# Mutating a minibinder against a bacterial polyketide cyclase

Our target was a bacterial polyketide cyclase: MTTYAARLISVSIDCNWREVYDFTAEPTNFPLWASGLASGVENSGDDWTAQGPEGPIRIRFSPPNEFGVLDHVVTVAPGVEIRIPLRVVANGTGSEVTLTLFQTPGMSDEAFAADAEWVQSDLHALKALMES

We started from this minibinder: LFGERVLQYYTPEQLERWRERQAAELAELVKKYGDALIEYVERFYENPEEKRRLVEEAKGMSPEEAKAFLIEMQKKYLQPLSPVQFKAYLKNQ

Backbone model:
Amino acid sequence: MTTYAARLISVSIDCNWREVYDFTAEPTNFPLWASGLASGVENSGDDWTAQGPEGPIRIRFSPPNEFGVLDHVVTVAPGVEIRIPLRVVANGTGSEVTLTLFQTPGMSDEAFAADAEWVQSDLHALKALMES
Amino acid sequence: LFGERVLQYYTPEQLERWRERQAAELAELVKKYGDALIEYVERFYENPEEKRRLVEEAKGMSPEEAKAFLIEMQKKYLQPLSPVQFKAYLKNQ
């Protein structure tokens, strides 16, 4: 049984949580707030694709749900999948959006901290977008 | 959401070429949309001052100088400006 170091990175948004969920659950809204390793997303059957550093990468989003689940899986290469736990819950009359970040084997402390900073920046961009 | 979780699966050479392509694209956007990019930075970044200054400097450069400058800035600890994210912003206006 193995667990990794983890960080909860979250943002409070002054916007109704259902509205935040509906916006964020739409894959074509991804480029508006998520920082840009990808050139946008396009539908490919049940999956979506984005342009990564060396060509297309695949993204599978959670199906629509009533629980604020925005988990998605990025496939970088065959057999290389990265699960991204992302959730929206009510916070008072607004929202709390949380990403759980894990330090997997091989990731240095510096890379983990940099990744956390990128996640914080993305969540801030989502906040700015939803509160405008 | 991309970040080091995704980037770790690429070689330094692949990432360098990719960052150079992004910097070239960003330099073109600064030339065409520099003022809009400043507004974008002010709206979407928690601490926009350093990035605003970066855009202001790049606006004053030739296209080749801006590209070299932005490549160097992506290597520093600044959270680099995303040409993809900015283009999505422009499209949605």

Every structure and outcome here came from computation, and no affinity was measured.

## 1. E46→D and S82→E

Let's begin with two loop mutations in the binder, E46→D and S82→E, which together were predicted to be severely damaging. In the starting design, our first parent, E46 lay against the target's H124, while S82 only grazed the target's S35. The mutant could not be placed on the target reliably. Either the shorter side chain or the added negative charge might have been responsible.

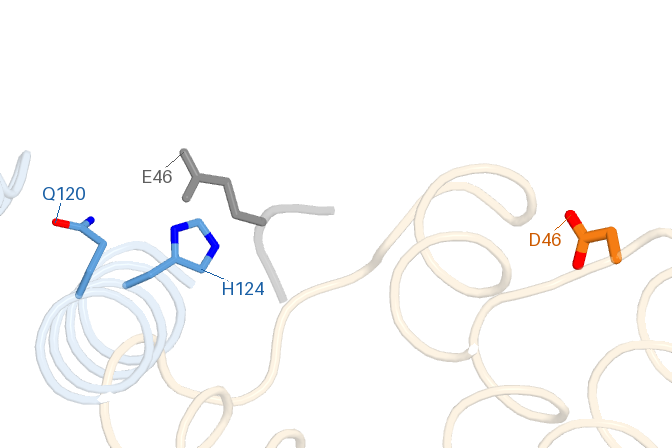
E46→D overlaid on the parent's pose, with the old side chain gray, the new one orange, and target residues Q120 and H124 blue. In every panel, a dashed line is a polar contact in that particular model; a bond that most other predictions lack is treated as absent in the text.

## 2. L7→I and Y45→R

Next came L7→I with Y45→R, and predicted affinity fell sharply. L7, in the binder's first helix, had touched the target's L37 and W118, whereas the loop residue Y45 hardly reached the target's S121 and H124. Isoleucine branches closer to the backbone than leucine, and arginine adds a charge, but without a dependable pose we could blame neither.

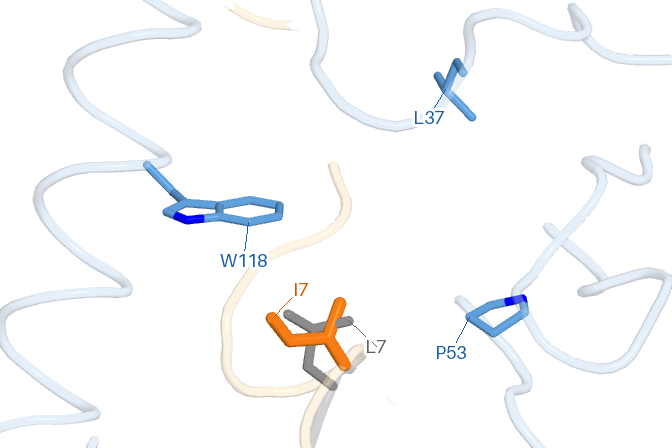
L7→I beside target residues L37, P53 and W118.

## 3. F44→H

The single mutant F44→H scored far below the parent. From the binder's second helix, F44 had covered a hydrophobic patch formed by A125, A128 and L129 on a target helix. The mutant's placement was uncertain, but histidine's smaller, more polar ring was probably a poor match for that surface.

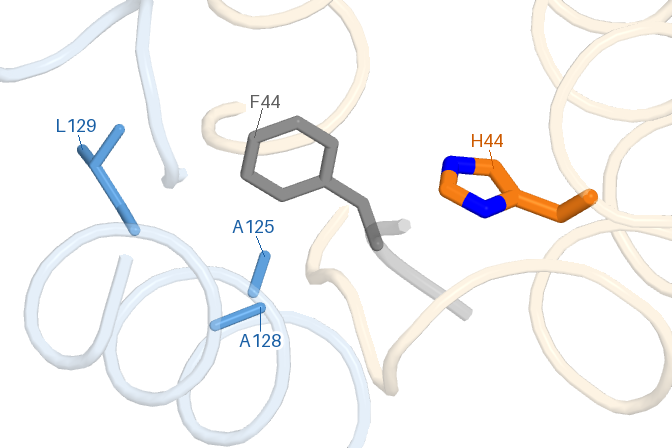
F44→H overlaid on the parent's pose, with target residues A125, A128 and L129.

## 4. V84→Q

In the binder's fifth helix, V84→Q was predicted to impair binding greatly. Valine had rested on A38 and S39 in a target loop, and glutamine kept only S39. Elsewhere, the binder's R5 lost its backbone hydrogen bond to the target's D115. These losses may have contributed, though they seemed modest for so large a drop.

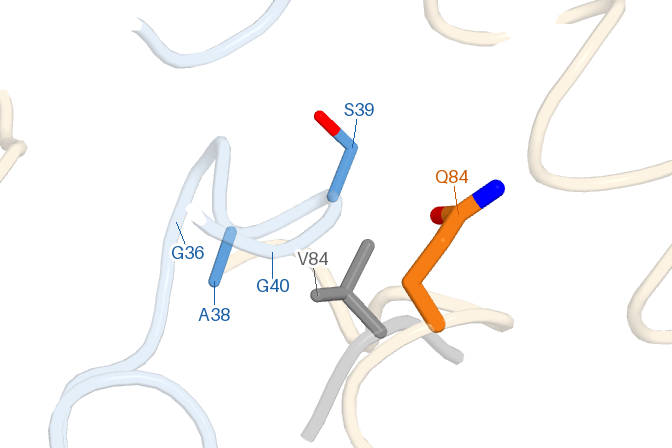
V84→Q near target residues G36, A38, S39 and G40.

## 5. Q8→F

What about Q8→F, back in the first helix? Predicted affinity decreased steeply. Glutamine had merely brushed the target's T104 and M107, and with phenylalanine no trustworthy pose emerged. Such faint original contacts did not explain why a bulky aromatic ring cost so much.

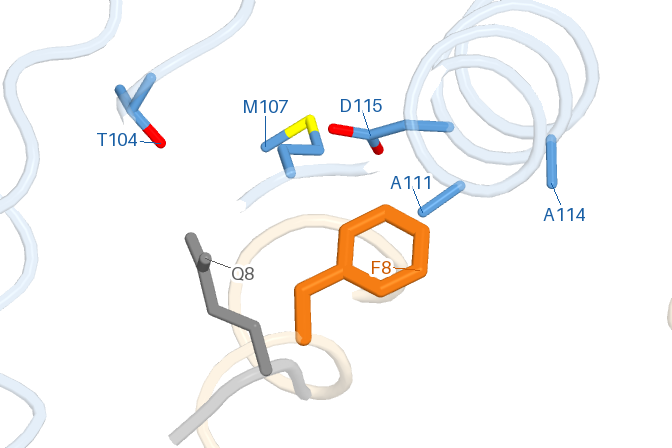
Q8→F with target residues T104, M107, A111, A114 and D115.

## 6. R43→M

R43→M, in the binder's second helix, was predicted to be highly damaging. Arginine had formed a hydrogen bond with the target's S132, and the mutant's binding position was left unresolved. Methionine is also long and flexible, but it has no charge and its side chain cannot donate a hydrogen bond. Arginine's polar tip was therefore likely to be what mattered.

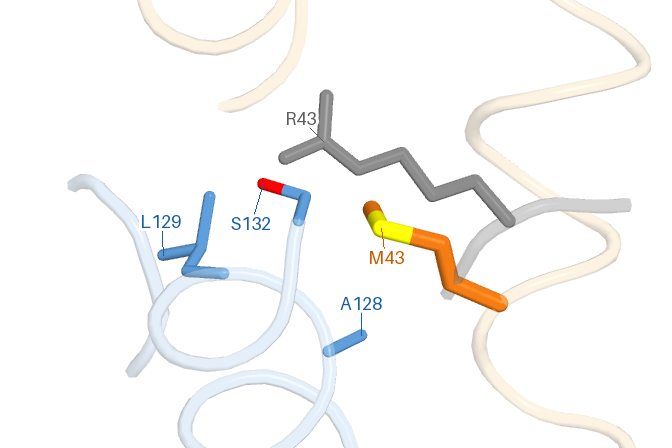
R43→M facing target residues A128, L129 and S132.

## 7. E46→L and Q85→N

Pairing E46→L with Q85→N was predicted to improve binding, and this mutant became the parent. Where glutamate had touched only the target's H124, leucine also lay against Q120 and S121. In the binder's fifth helix, Q85 had hydrogen-bonded to the backbone of the target's W33. The shorter asparagine bonded instead to the backbone of P31, A34 and G36, while staying against S35.

The binder's L1 gave up a backbone hydrogen bond to the target's H72. Broader packing, a better-placed amide or both may have outweighed that loss.

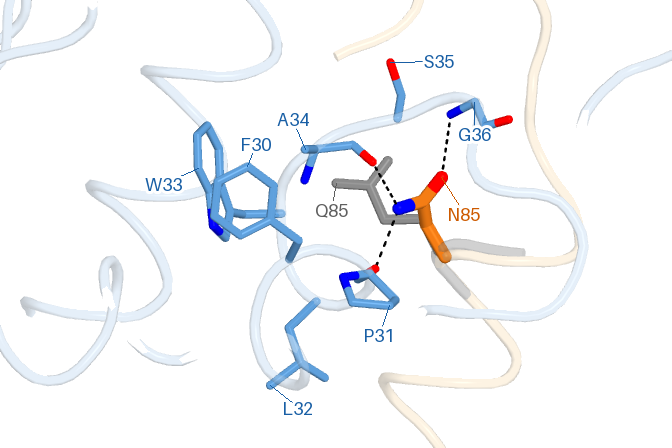
Q85→N alongside the target segment from F30 to G36.

## 8. R43→E

With R43→E, the mutant scored far below its new parent. There, R43 had made hydrogen bonds involving the target's H124, A128 and S132. Glutamate held no lasting contact, and the return of the bond between binder L1 and target H72 did not compensate. As with methionine, the likely problem was the loss of a long hydrogen-bond donor.

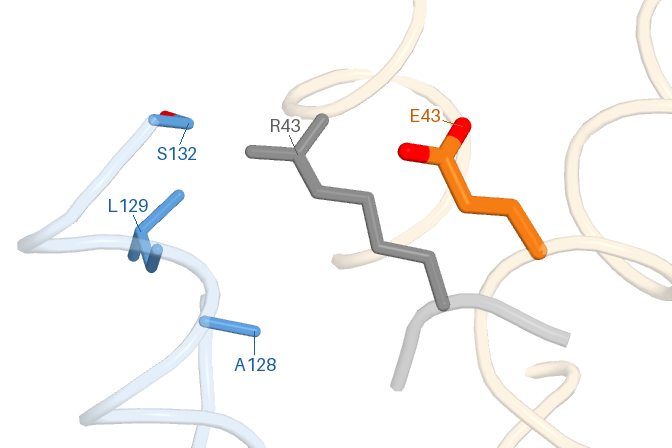
R43→E with target residues A128, L129 and S132.

## 9. Y9→T and L46→S

Y9→T and L46→S were predicted to be tolerated together, but brought no gain and were not kept. In the first helix, tyrosine had touched the target's V80 and I82, while threonine reached only V80. Serine lost leucine's contact with the target's Q120, kept S121 and H124, and added a backbone hydrogen bond to S121.

Meanwhile, binder F2 gained a backbone hydrogen bond to target W118, and binder R5 met target I82. The gains and losses may simply have balanced.

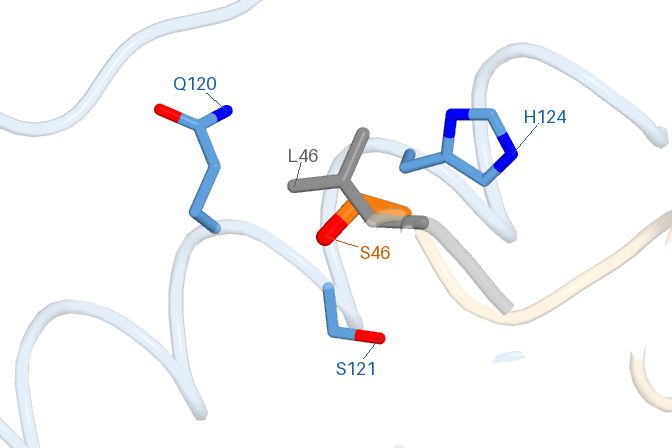
L46→S beside target residues Q120, S121 and H124.

## 10. V84→E

On changing the binder by V84→E, predicted affinity increased, and the mutation was carried forward. Valine had contacted the target's A38 and S39, whereas glutamate touched only A38, so the contacts offered no explanation. The similarly shaped glutamine had fared very badly, which might suggest a role for charge, though it had been tried in a different parent.

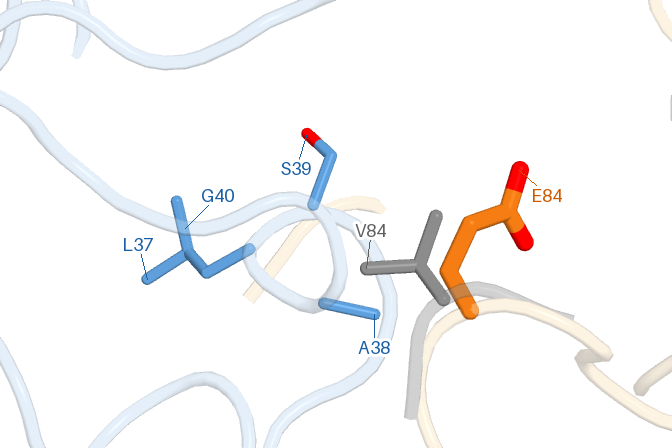
V84→E near target residues L37, A38, S39 and G40.

## 11. V6→I and Q14→R

The combination of V6→I and Q14→R was predicted to impair binding. In the first helix, isoleucine extended valine's contact with the target's I82 to V74 and V76, and the binder's Y9 also reached V76. In the second helix, R14 stayed against the target's E54, as glutamine had, and formed a salt bridge with it.

Notice, though, that the binder's R17 lost its own salt bridge to E54. The arginines may have competed, or isoleucine may have crowded the target's strands. Either way, extra contacts did not guarantee a gain.

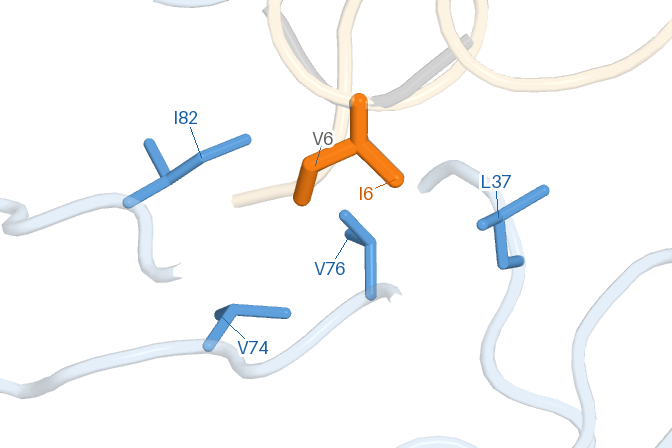
V6→I among target residues L37, V74, V76 and I82.

## 12. N85→I

N85→I brought a large decrease in predicted affinity. In the parent, asparagine had hydrogen-bonded to the backbone of the target's P31 and A34 and touched A38. Isoleucine, whose side chain cannot form such bonds, only skimmed that stretch. Hydrogen bonds from binder R43 to target H124 and from binder Q79 to target D122 also disappeared. This single mutation suggested that the target's exposed backbone needed a polar partner.

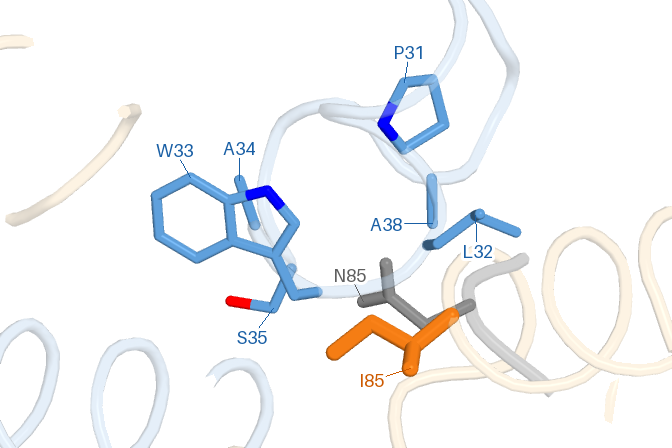
N85→I with target residues P31 through S35, and A38.

## 13. L78→A and N92→L

Together, L78→A and N92→L were predicted to be advantageous, giving us a new parent. The binder's loop position 78 touched the target's A114 and E117 both before and after, and position 92, in the fifth helix, stayed on the target's L32. Leucine plausibly suited that hydrophobic neighbour better than asparagine, and alanine may have removed unneeded bulk. With the partners unchanged and neither mutation tried alone, the cause remained open.

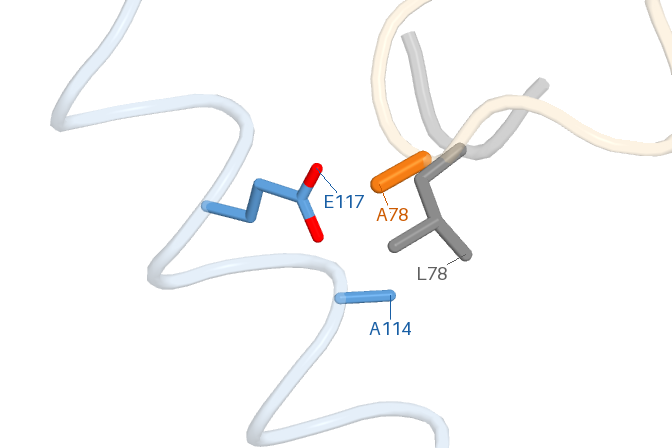
L78→A against target residues A114 and E117.

## 14. L7→W and Q79→N

The mutant carrying L7→W and Q79→N scored far below the parent. Tryptophan kept leucine's contact with the target's W118 and added P53. The binder's loop residue Q79 had hydrogen-bonded to the target's S35, S121 and D122; asparagine retained only the bond to S35, though it still touched W118.

Binder F2 picked up target A50, while binder R5 and N85 lost contact with target M107 and S35, respectively. The shorter amide may have lacked reach, or the large ring may have displaced its neighbours.

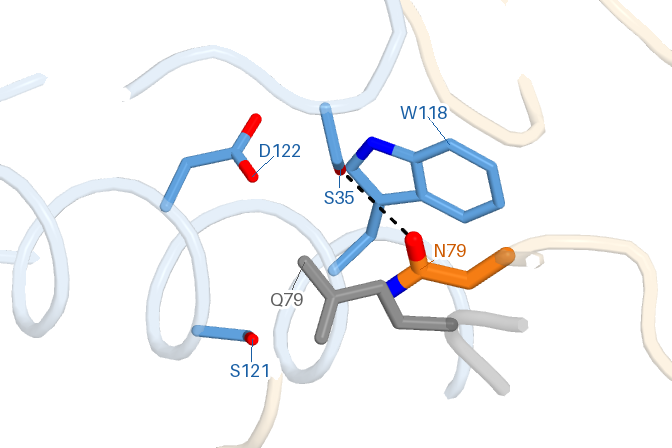
Q79→N among target residues S35, W118, S121 and D122.

## 15. E4→K and E84→I

After E4→K and E84→I, predicted affinity was essentially unchanged, and the parent stayed. In the first helix, lysine traded the target's A111 for A114 and W118 but kept the backbone hydrogen bond to D115, a kind of bond that needs no particular side chain. Isoleucine touched the target's A38 and S39, just as glutamate did in this parent. Unless opposing effects cancelled, neither negative charge was essential, which weakened a simple charge explanation at position 84.

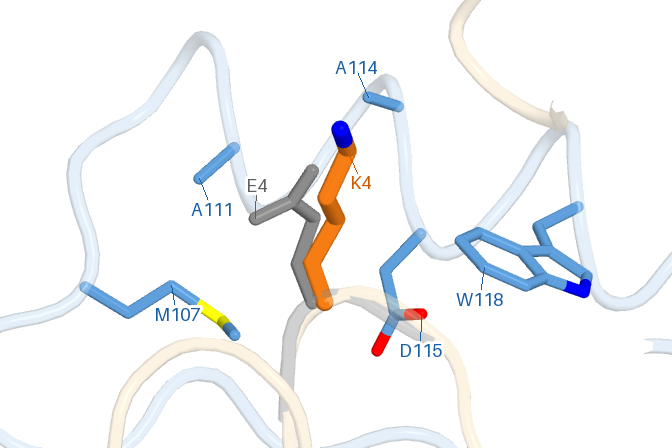
E4→K with target residues M107, A111, A114, D115 and W118.

## 16. L7→M

On its own, L7→M was predicted to be tolerated, scoring about level with the parent, and was not adopted. Methionine preserved the contact with the target's W118 and added L37, while binder F2 gained target F30 and A38. A flexible hydrophobic side chain of similar size could apparently stand in for leucine.

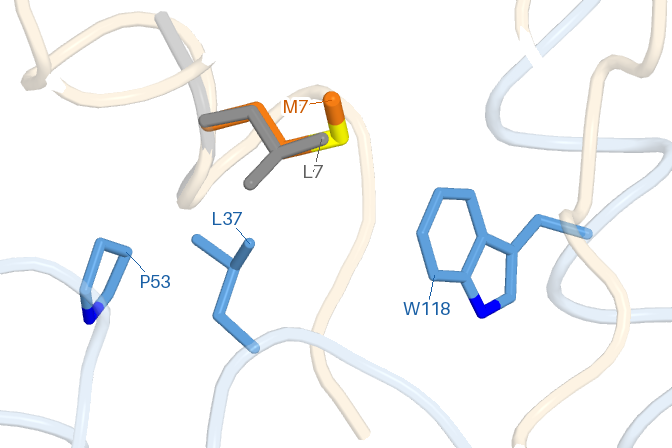
L7→M next to target residues L37, P53 and W118.

## 17. Y9→H and R43→E

Y9→H with R43→E was predicted to impair binding severely. Histidine stayed on the target's V80 but exchanged I82 for V76. Glutamate lost arginine's hydrogen bond to the target's S132 and scarcely reached A128, and binder L92 slipped off target L32. Because R43→E alone had been very damaging in an earlier parent, it was the likelier cause, although histidine may have contributed.

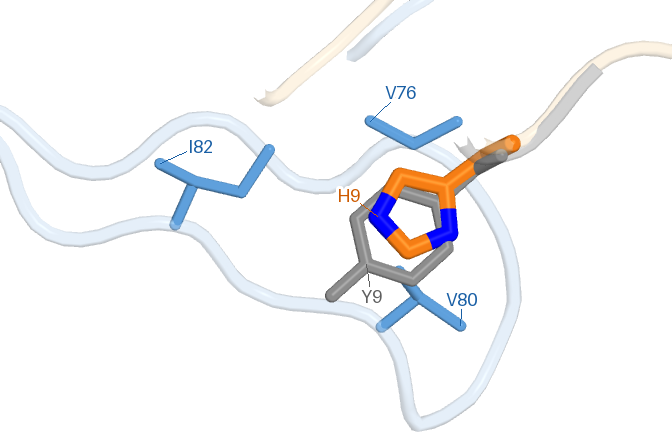
Y9→H beside target residues V76, V80 and I82.

## What the predictions favored

The best design was mutant 13, which carried E46→L, L78→A, V84→E, Q85→N and N92→L. It scored far above the starting design, and its interface was predicted with confidence.

Here is its sequence: LFGERVLQYYTPEQLERWRERQAAELAELVKKYGDALIEYVERFYLNPEEKRRLVEEAKGMSPEEAKAFLIEMQKKYAQPLSPENFKAYLKLQ

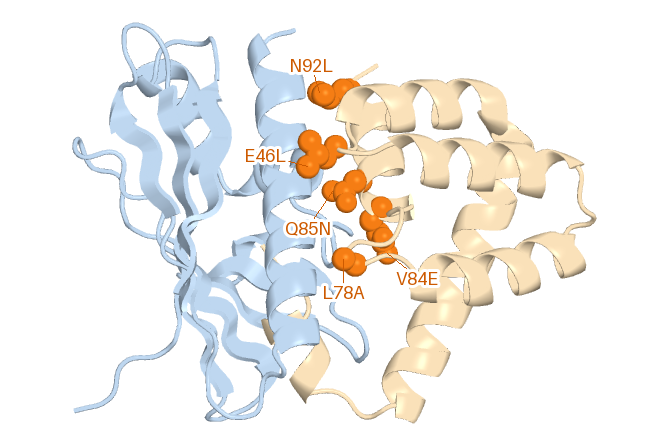
The final complex, with the target pale blue, the binder pale orange, and side chains that differ from the start as orange spheres.

So what did this target want from a binder? The predictions favored hydrophobic side chains on its nonpolar patches, most clearly the binder's F44 on target A125, A128 and L129, with leucine or methionine at binder position 7 against target W118. The binder's L1, F2, V6, Y9 and Y10 supplied further packing, and its R5 and R17 formed salt bridges with target D115 and E54, though none of these was mutated alone.

They also favored well-placed hydrogen-bonding groups on the binder: arginine at 43 for target S132, asparagine at 85 for the backbone of target P31 and A34, and, less certainly, glutamine at 79 for target S35, S121 and D122. Leucine at binder positions 46 and 92 and alanine at 78 were favored only within paired mutations. Glutamate at 84 was preferred to valine, for unclear reasons.

In the binder, the predictions argued against replacing R43, making F44 more polar or N85 hydrophobic, and placing phenylalanine at 8 or glutamine at 84. Overall, they favored preserving these polar anchors and hydrophobic matches over simply adding contacts.